# Redesigning a minibinder against a putative zinc ribbon protein

The starting design was a 93-residue helical minibinder aimed at a bacterial putative zinc ribbon domain-containing protein. All structures and outcomes here came from computation, not experiment.

Target: MSYAYCQSCARVIHNPRDLGTEADGSLNRDFCRRCYAEGCFTEPRLTRRQIISRIVPLWMKENNLTYREALVDVNHFISGLRRWQTHKTWT

Starting design: NNFLKKFSKKDLKIILKIAKEIKKEAKHKGMSLEQVAQKILKAIEKNGIHLSDREIVQILMFVKKFGKNGEKDADKLIEAIIEKLEEALKRRQ

Folding the sequences together gives this model.
Amino acid sequence: MSYAYCQSCARVIHNPRDLGTEADGSLNRDFCRRCYAEGCFTEPRLTRRQIISRIVPLWMKENNLTYREALVDVNHFISGLRRWQTHKTWT
Amino acid sequence: NNFLKKFSKKDLKIILKIAKEIKKEAKHKGMSLEQVAQKILKAIEKNGIHLSDREIVQILMFVKKFGKNGEKDADKLIEAIIEKLEEALKRRQ
Repeated sequence: MSYAYCQSCARVIHNPRDLGTEADGSLNRDFCRRCYAEGCFTEPRLTRRQIISRIVPLWMKENNLTYREALVDVNHFISGLRRWQTHKTWT
Repeated sequence: NNFLKKFSKKDLKIILKIAKEIKKEAKHKGMSLEQVAQKILKAIEKNGIHLSDREIVQILMFVKKFGKNGEKDADKLIEAIIEKLEEALKRRQ
């Protein structure tokens, strides 16, 4: 099984069943079902800063990093995700 | 880097062996950077080494960044991984 990760929340997508869905029920390969359903983000008002603040504590724990170190890493990481890129067009 | 410090010396030796075997395979076949990453991840799991979701993402992101720096050569990716593993093992005494 190929490993992939959600381009919104960075969680690993373990099964095709965990992929997001378009309005017509087809699977979306970029996002997980928690983040994207029926053609829309489930949290359309979620900001980059909010997703960063959710990930930083997990990153600190898993990598034994200070808050400042984890914040730098997570900011860089989030910038590579399709949802959080500045020139992405989303509906 | 701090990523490798989480693994025991035993596990690092297993991962190093895996990387060396995949290097041999990549020289025999044309492998993409993504194919190398997926084979490494699957082989680590097959050898009983648990990877958290964050560890899986960190490996996949390392590979993606390696390719974006203009490097498409799977052999160079695998050599970079082997070098990091060997350095981590040398620091373990």

The binder's third helix supplied most of the interface, lying across the target's loop residues Tyr3, Tyr5, Val12 and His14 and its helical Trp59, Glu62 and Phe77. The second helix met the target's first few residues, and binder Lys6, in a loop, hydrogen-bonded to target Asn63. Each candidate changed the best design so far, called the reference, and was compared with it.

1. Changing asparagine 1 to serine, lysine 42 to asparagine and valine 57 to leucine probably boosted affinity, per the model. Binder position 1 had no lasting contact either way, and Asn42 kept the second helix's hydrogen bond to the target's Met1 backbone. In the third helix, the longer Leu57 lay against target Tyr5 and Trp59, where valine had met Tyr5 and Phe77. All three changes were kept, though none could be credited alone.

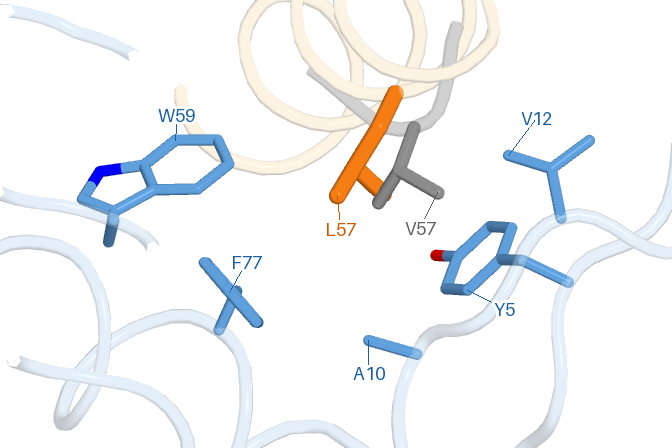
Valine 57 to leucine beside target Tyr5, Trp59 and Phe77, with the old side chain gray, the new one orange and target residues blue. Only one of the repeated predictions is pictured each time, with dashes for its possible hydrogen bonds; the text counts only contacts that most of the models share.

2. The arginine 54 to leucine variant was predicted to bind less avidly than the reference. Binder Arg54, early in the third helix, had rested against target Glu62, an acid that leucine cannot complement. The model could not place this candidate reliably.

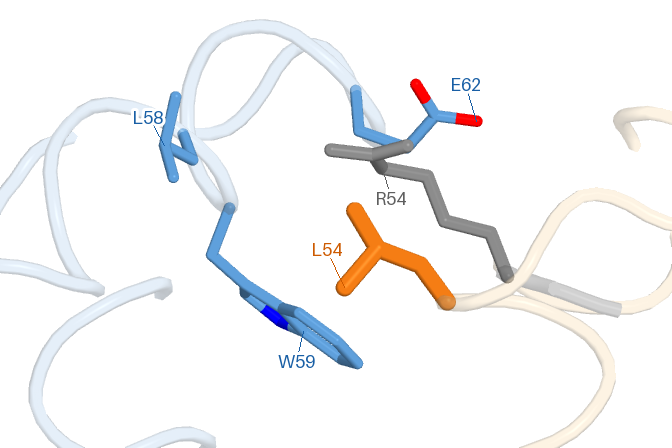
Arginine 54 to leucine, with target Leu58, Trp59 and Glu62.

3. Checked in silico, arginine 54 to glutamate looked like a downgrade, again without a dependable placement. It may have repelled target Glu62, but since neutral leucine also fell short, losing arginine's charge or reach was the likelier shared cause.

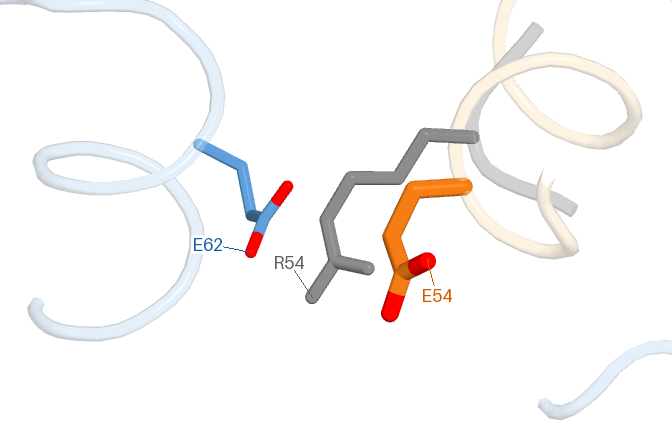
Arginine 54 to glutamate, with target Glu62.

4. Together, leucine 41 to valine, leucine 57 to methionine and lysine 64 to phenylalanine lowered predicted affinity sharply. The original residues had touched target Tyr3, touched Tyr5 and Trp59, and hydrogen-bonded to the Gly80 backbone, respectively. No trustworthy arrangement emerged, and the blame could not be divided.

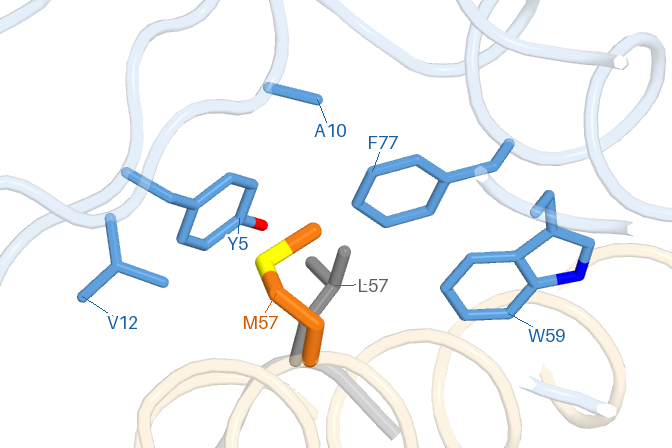
Leucine 57 to methionine, with target Tyr5, Trp59 and Phe77.

5. The leucine 41 to lysine variant was expected to bind more weakly than the reference. Binder Leu41, in the second helix, had offered a nonpolar surface to target Tyr3. A charged group plausibly suited that ring less well, though the new binding mode was too uncertain to tell.

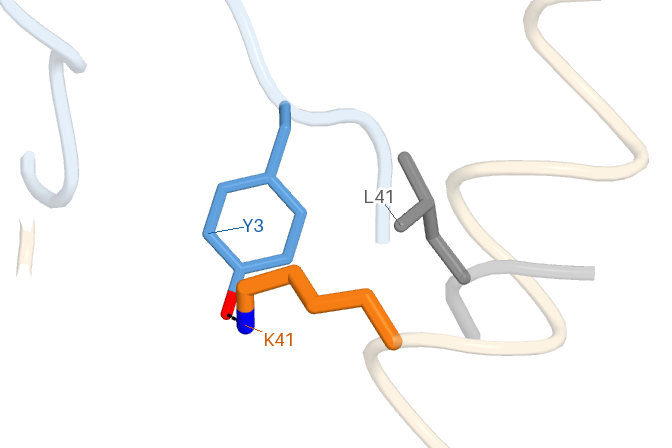
Leucine 41 to lysine, with target Tyr3.

6. Leucine 60 to phenylalanine looked like an upgrade in silico and was carried forward. Leucine at this third-helix position had reached only target Tyr5, whereas the broader ring also met Tyr3, which probably helped. Elsewhere, binder Lys6 gained a salt bridge to target Glu62, while binder Lys64 lost its bond to target Gly80.

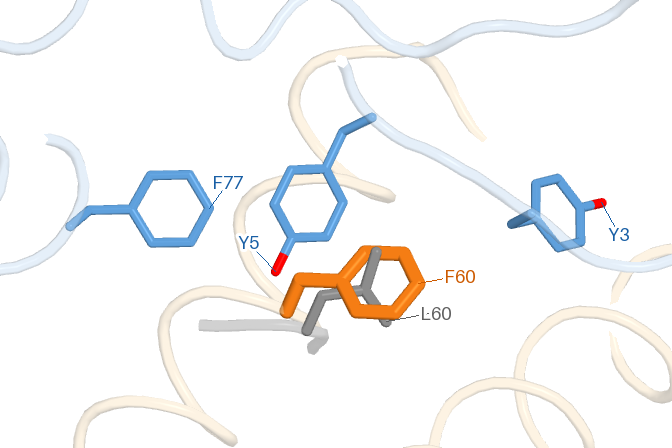
Leucine 60 to phenylalanine, with target Tyr3, Tyr5 and Phe77.

7. Per the model, glutamine 58 to histidine greatly raised affinity, and it joined the reference. Both side chains leaned from the third helix onto target Trp59, but histidine hydrogen-bonded to target Glu62 in place of Asn63. A compact ring that can donate a hydrogen bond seemed well suited to neighbouring aromatic and acidic residues. Binder Asn2 also gained bonds to the target's backbone at Lys61 and Glu62.

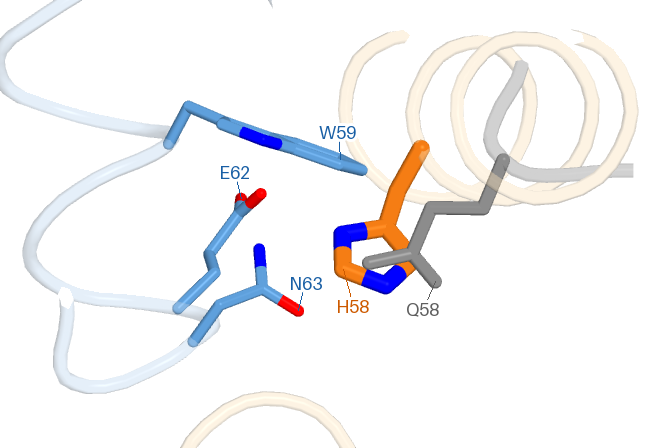
Glutamine 58 to histidine, with target Trp59, Glu62 and Asn63.

8. The lysine 64 to aspartate variant was predicted to bind far less avidly than the reference. Both residues touched target Phe77 from late in the third helix, and aspartate added a hydrogen bond to target His76. Those contacts did not explain the drop, though a negative charge near target Asp73 may have contributed.

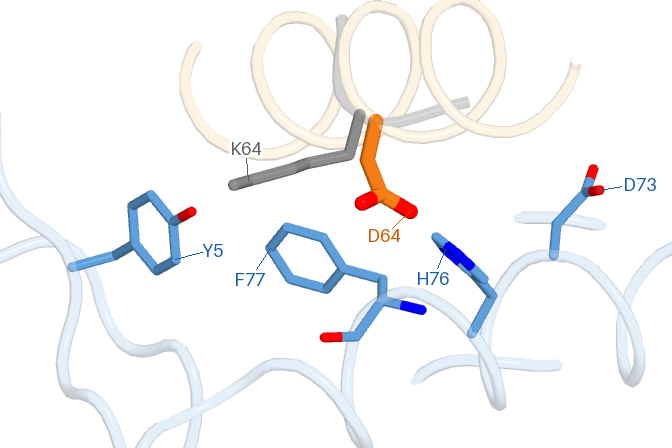
Lysine 64 to aspartate, with target Asp73, His76 and Phe77.

9. Combining asparagine 2 to aspartate, asparagine 42 to tryptophan and histidine 58 to tyrosine looked like a major downgrade in silico. Binder Asp2 lost the backbone bonds to target Lys61 and Glu62, keeping its bond to Asn64. Binder Trp42 only grazed target Met1 and Tyr3, giving up the bond to Met1. Binder Tyr58 still met target Trp59 but no longer bonded to Glu62. Any of these losses could have mattered.

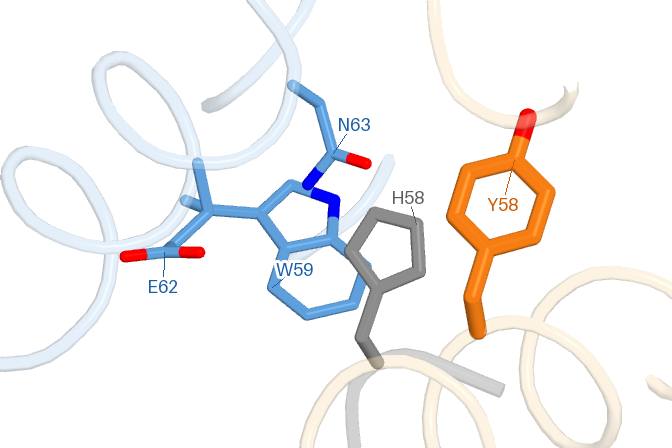
Histidine 58 to tyrosine, with target Trp59, Glu62 and Asn63.

10. Arginine 92 to lysine probably reduced affinity, according to the model. Neither side chain, in the fourth helix, held a contact with the target. Packing was lost elsewhere, including binder Leu57 against target Tyr5, with no evident link to this distant change.

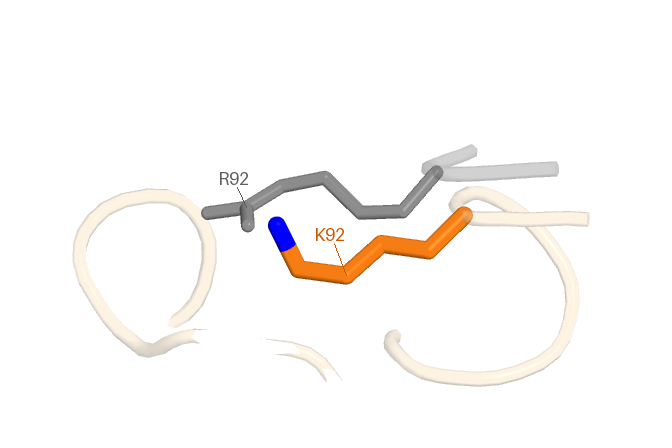
Arginine 92 to lysine, with no target residue close enough to draw.

11. The lysine 65 to asparagine variant was expected to bind less tightly than the reference. Binder Lys65, in the third helix, had formed a salt bridge with target Asp73, which the shorter, neutral asparagine could not replace. The binder shifted, its Arg54 finding new neighbours while its Asn2 let go of target Lys61 and Glu62. The charge pair may have helped hold it in position.

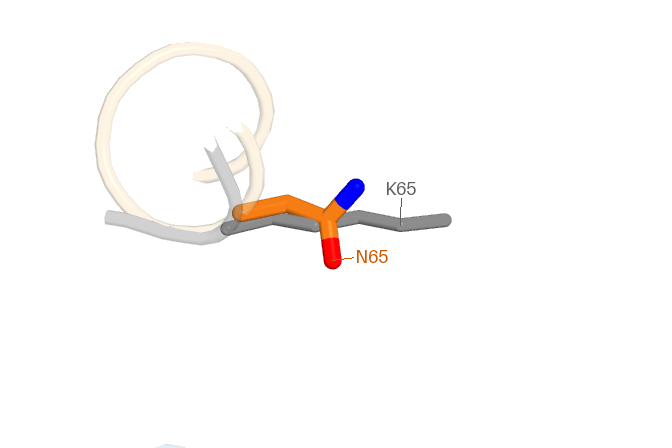
Lysine 65 to asparagine, with the old binder laid onto the new pose and no target residue close enough to draw.

12. Checked computationally, aspartate 75 to glutamate looked like an upgrade and was kept. This fourth-helix position had no persistent target contact before or after. Glutamate generally favors helices more than aspartate does, but the contacts offered no explanation.

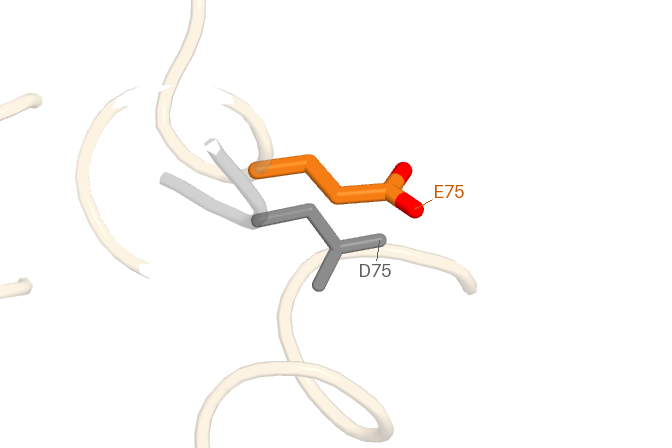
Aspartate 75 to glutamate, with no target residue close enough to draw.

13. Leucine 57 to alanine cut modelled affinity severely. By now binder Leu57 nestled against target Tyr5, Ala10 and Phe77. A lone methyl group probably left this hydrophobic patch underfilled, and the model could not settle on a reliable complex.

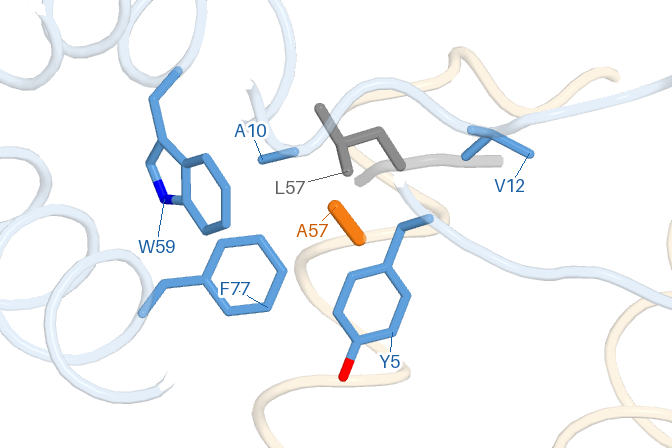
Leucine 57 to alanine, with target Tyr5, Ala10 and Phe77.

14. The phenylalanine 3 to valine variant was predicted to bind less well than the reference. Binder Phe3, in the opening loop, had made a backbone-to-backbone hydrogen bond with target Glu62, whereas valine only brushed that residue. Since the bond involved no side chain, the change perhaps acted through the loop's shape.

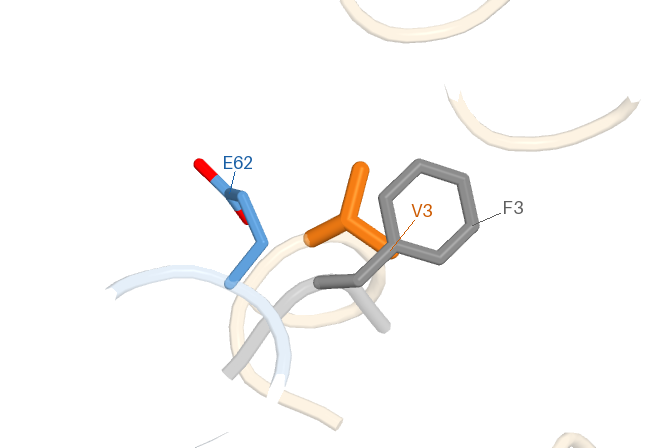
Phenylalanine 3 to valine, with target Glu62.

15. Phenylalanine 60 to valine looked like a steep downgrade in silico. Valine kept target Tyr5 but lost Tyr3, and the binder shifted, parting its Asn42 from target Tyr3 and its Asp53 from target His14. Alongside the leucine result, this suggested that the site rewarded a side chain spanning both tyrosines.

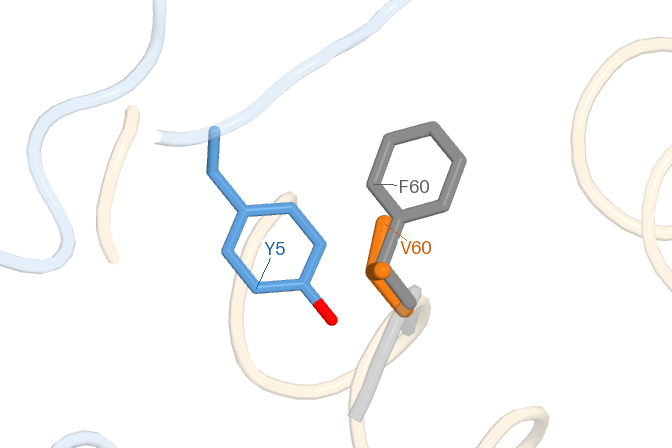
Phenylalanine 60 to valine beside target Tyr5, with the old binder laid onto the new pose.

16. Per the model, lysine 64 to tyrosine probably weakened binding. Like lysine, tyrosine touched target Phe77 and hydrogen-bonded with His76, and it added packing against His76. Binder Lys68 gained a salt bridge to target Asp73, while binder Arg54 lost its packing against target Glu62. The contacts gave no clear verdict, but both tyrosine and aspartate had removed a positive charge here.

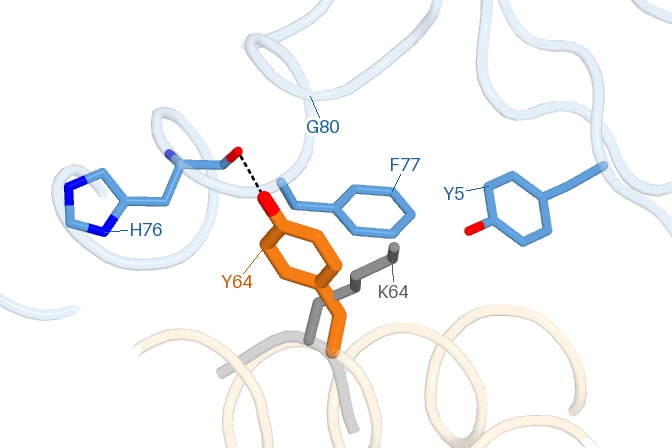
Lysine 64 to tyrosine, with target His76, Phe77 and Gly80.

17. The methionine 61 to phenylalanine variant was expected to bind much more weakly than the reference. From the third helix, methionine had fitted among target Ile55, Trp59, Val74 and Phe77. Phenylalanine traded Ile55 for Asp73, and the bonds from binder His58 and Phe3 to target Glu62 disappeared. The rigid ring probably fitted this pocket less well than a flexible chain.

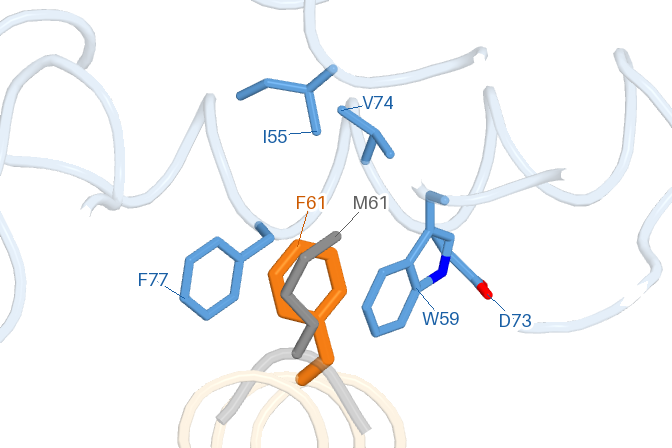
Methionine 61 to phenylalanine, with target Ile55, Trp59, Asp73, Val74 and Phe77.

The best design was candidate 12, carrying Ser1, Asn42, Leu57, His58, Phe60 and Glu75. It was predicted to bind far better than the start, with a confidently modelled interface.

Final design: SNFLKKFSKKDLKIILKIAKEIKKEAKHKGMSLEQVAQKILNAIEKNGIHLSDREILHIFMFVKKFGKNGEKDAEKLIEAIIEKLEEALKRRQ

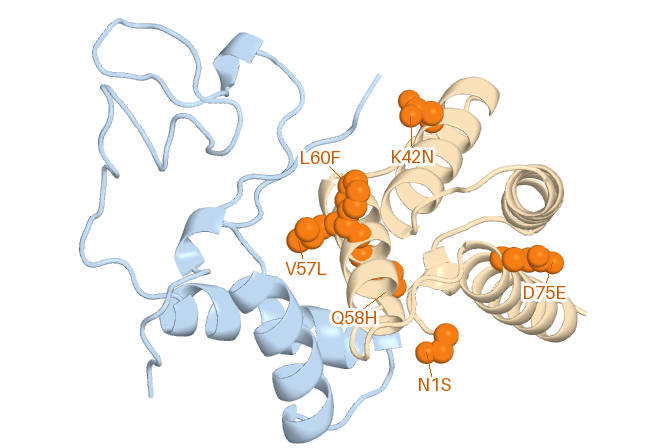
The final complex, with the target pale blue, the binder pale orange and side chains that differ from the start as orange spheres.

For this target, the predictions favored a hydrophobic face on the binder's third helix, with each side chain sized to its site: leucine at 57 against target Tyr5, Ala10 and Phe77, phenylalanine at 60 across target Tyr3 and Tyr5, and flexible methionine at 61 among target Ile55, Trp59, Val74 and Phe77. Binder Leu41 added nonpolar cover for target Tyr3.

Around that face, they favored partners for the target's acids: binder Arg54 and His58 for Glu62, and binder Lys65 for Asp73. Lysine was also preferred at binder position 64, as was an opening loop whose Asn2 and Phe3 bonded to the target's backbone.

The predictions argued against small side chains at binder positions 57 and 60, phenylalanine at 61, lysine at 41, and giving up the positive charge at 54, 64 or 65. Added contacts alone did not ensure better predicted binding.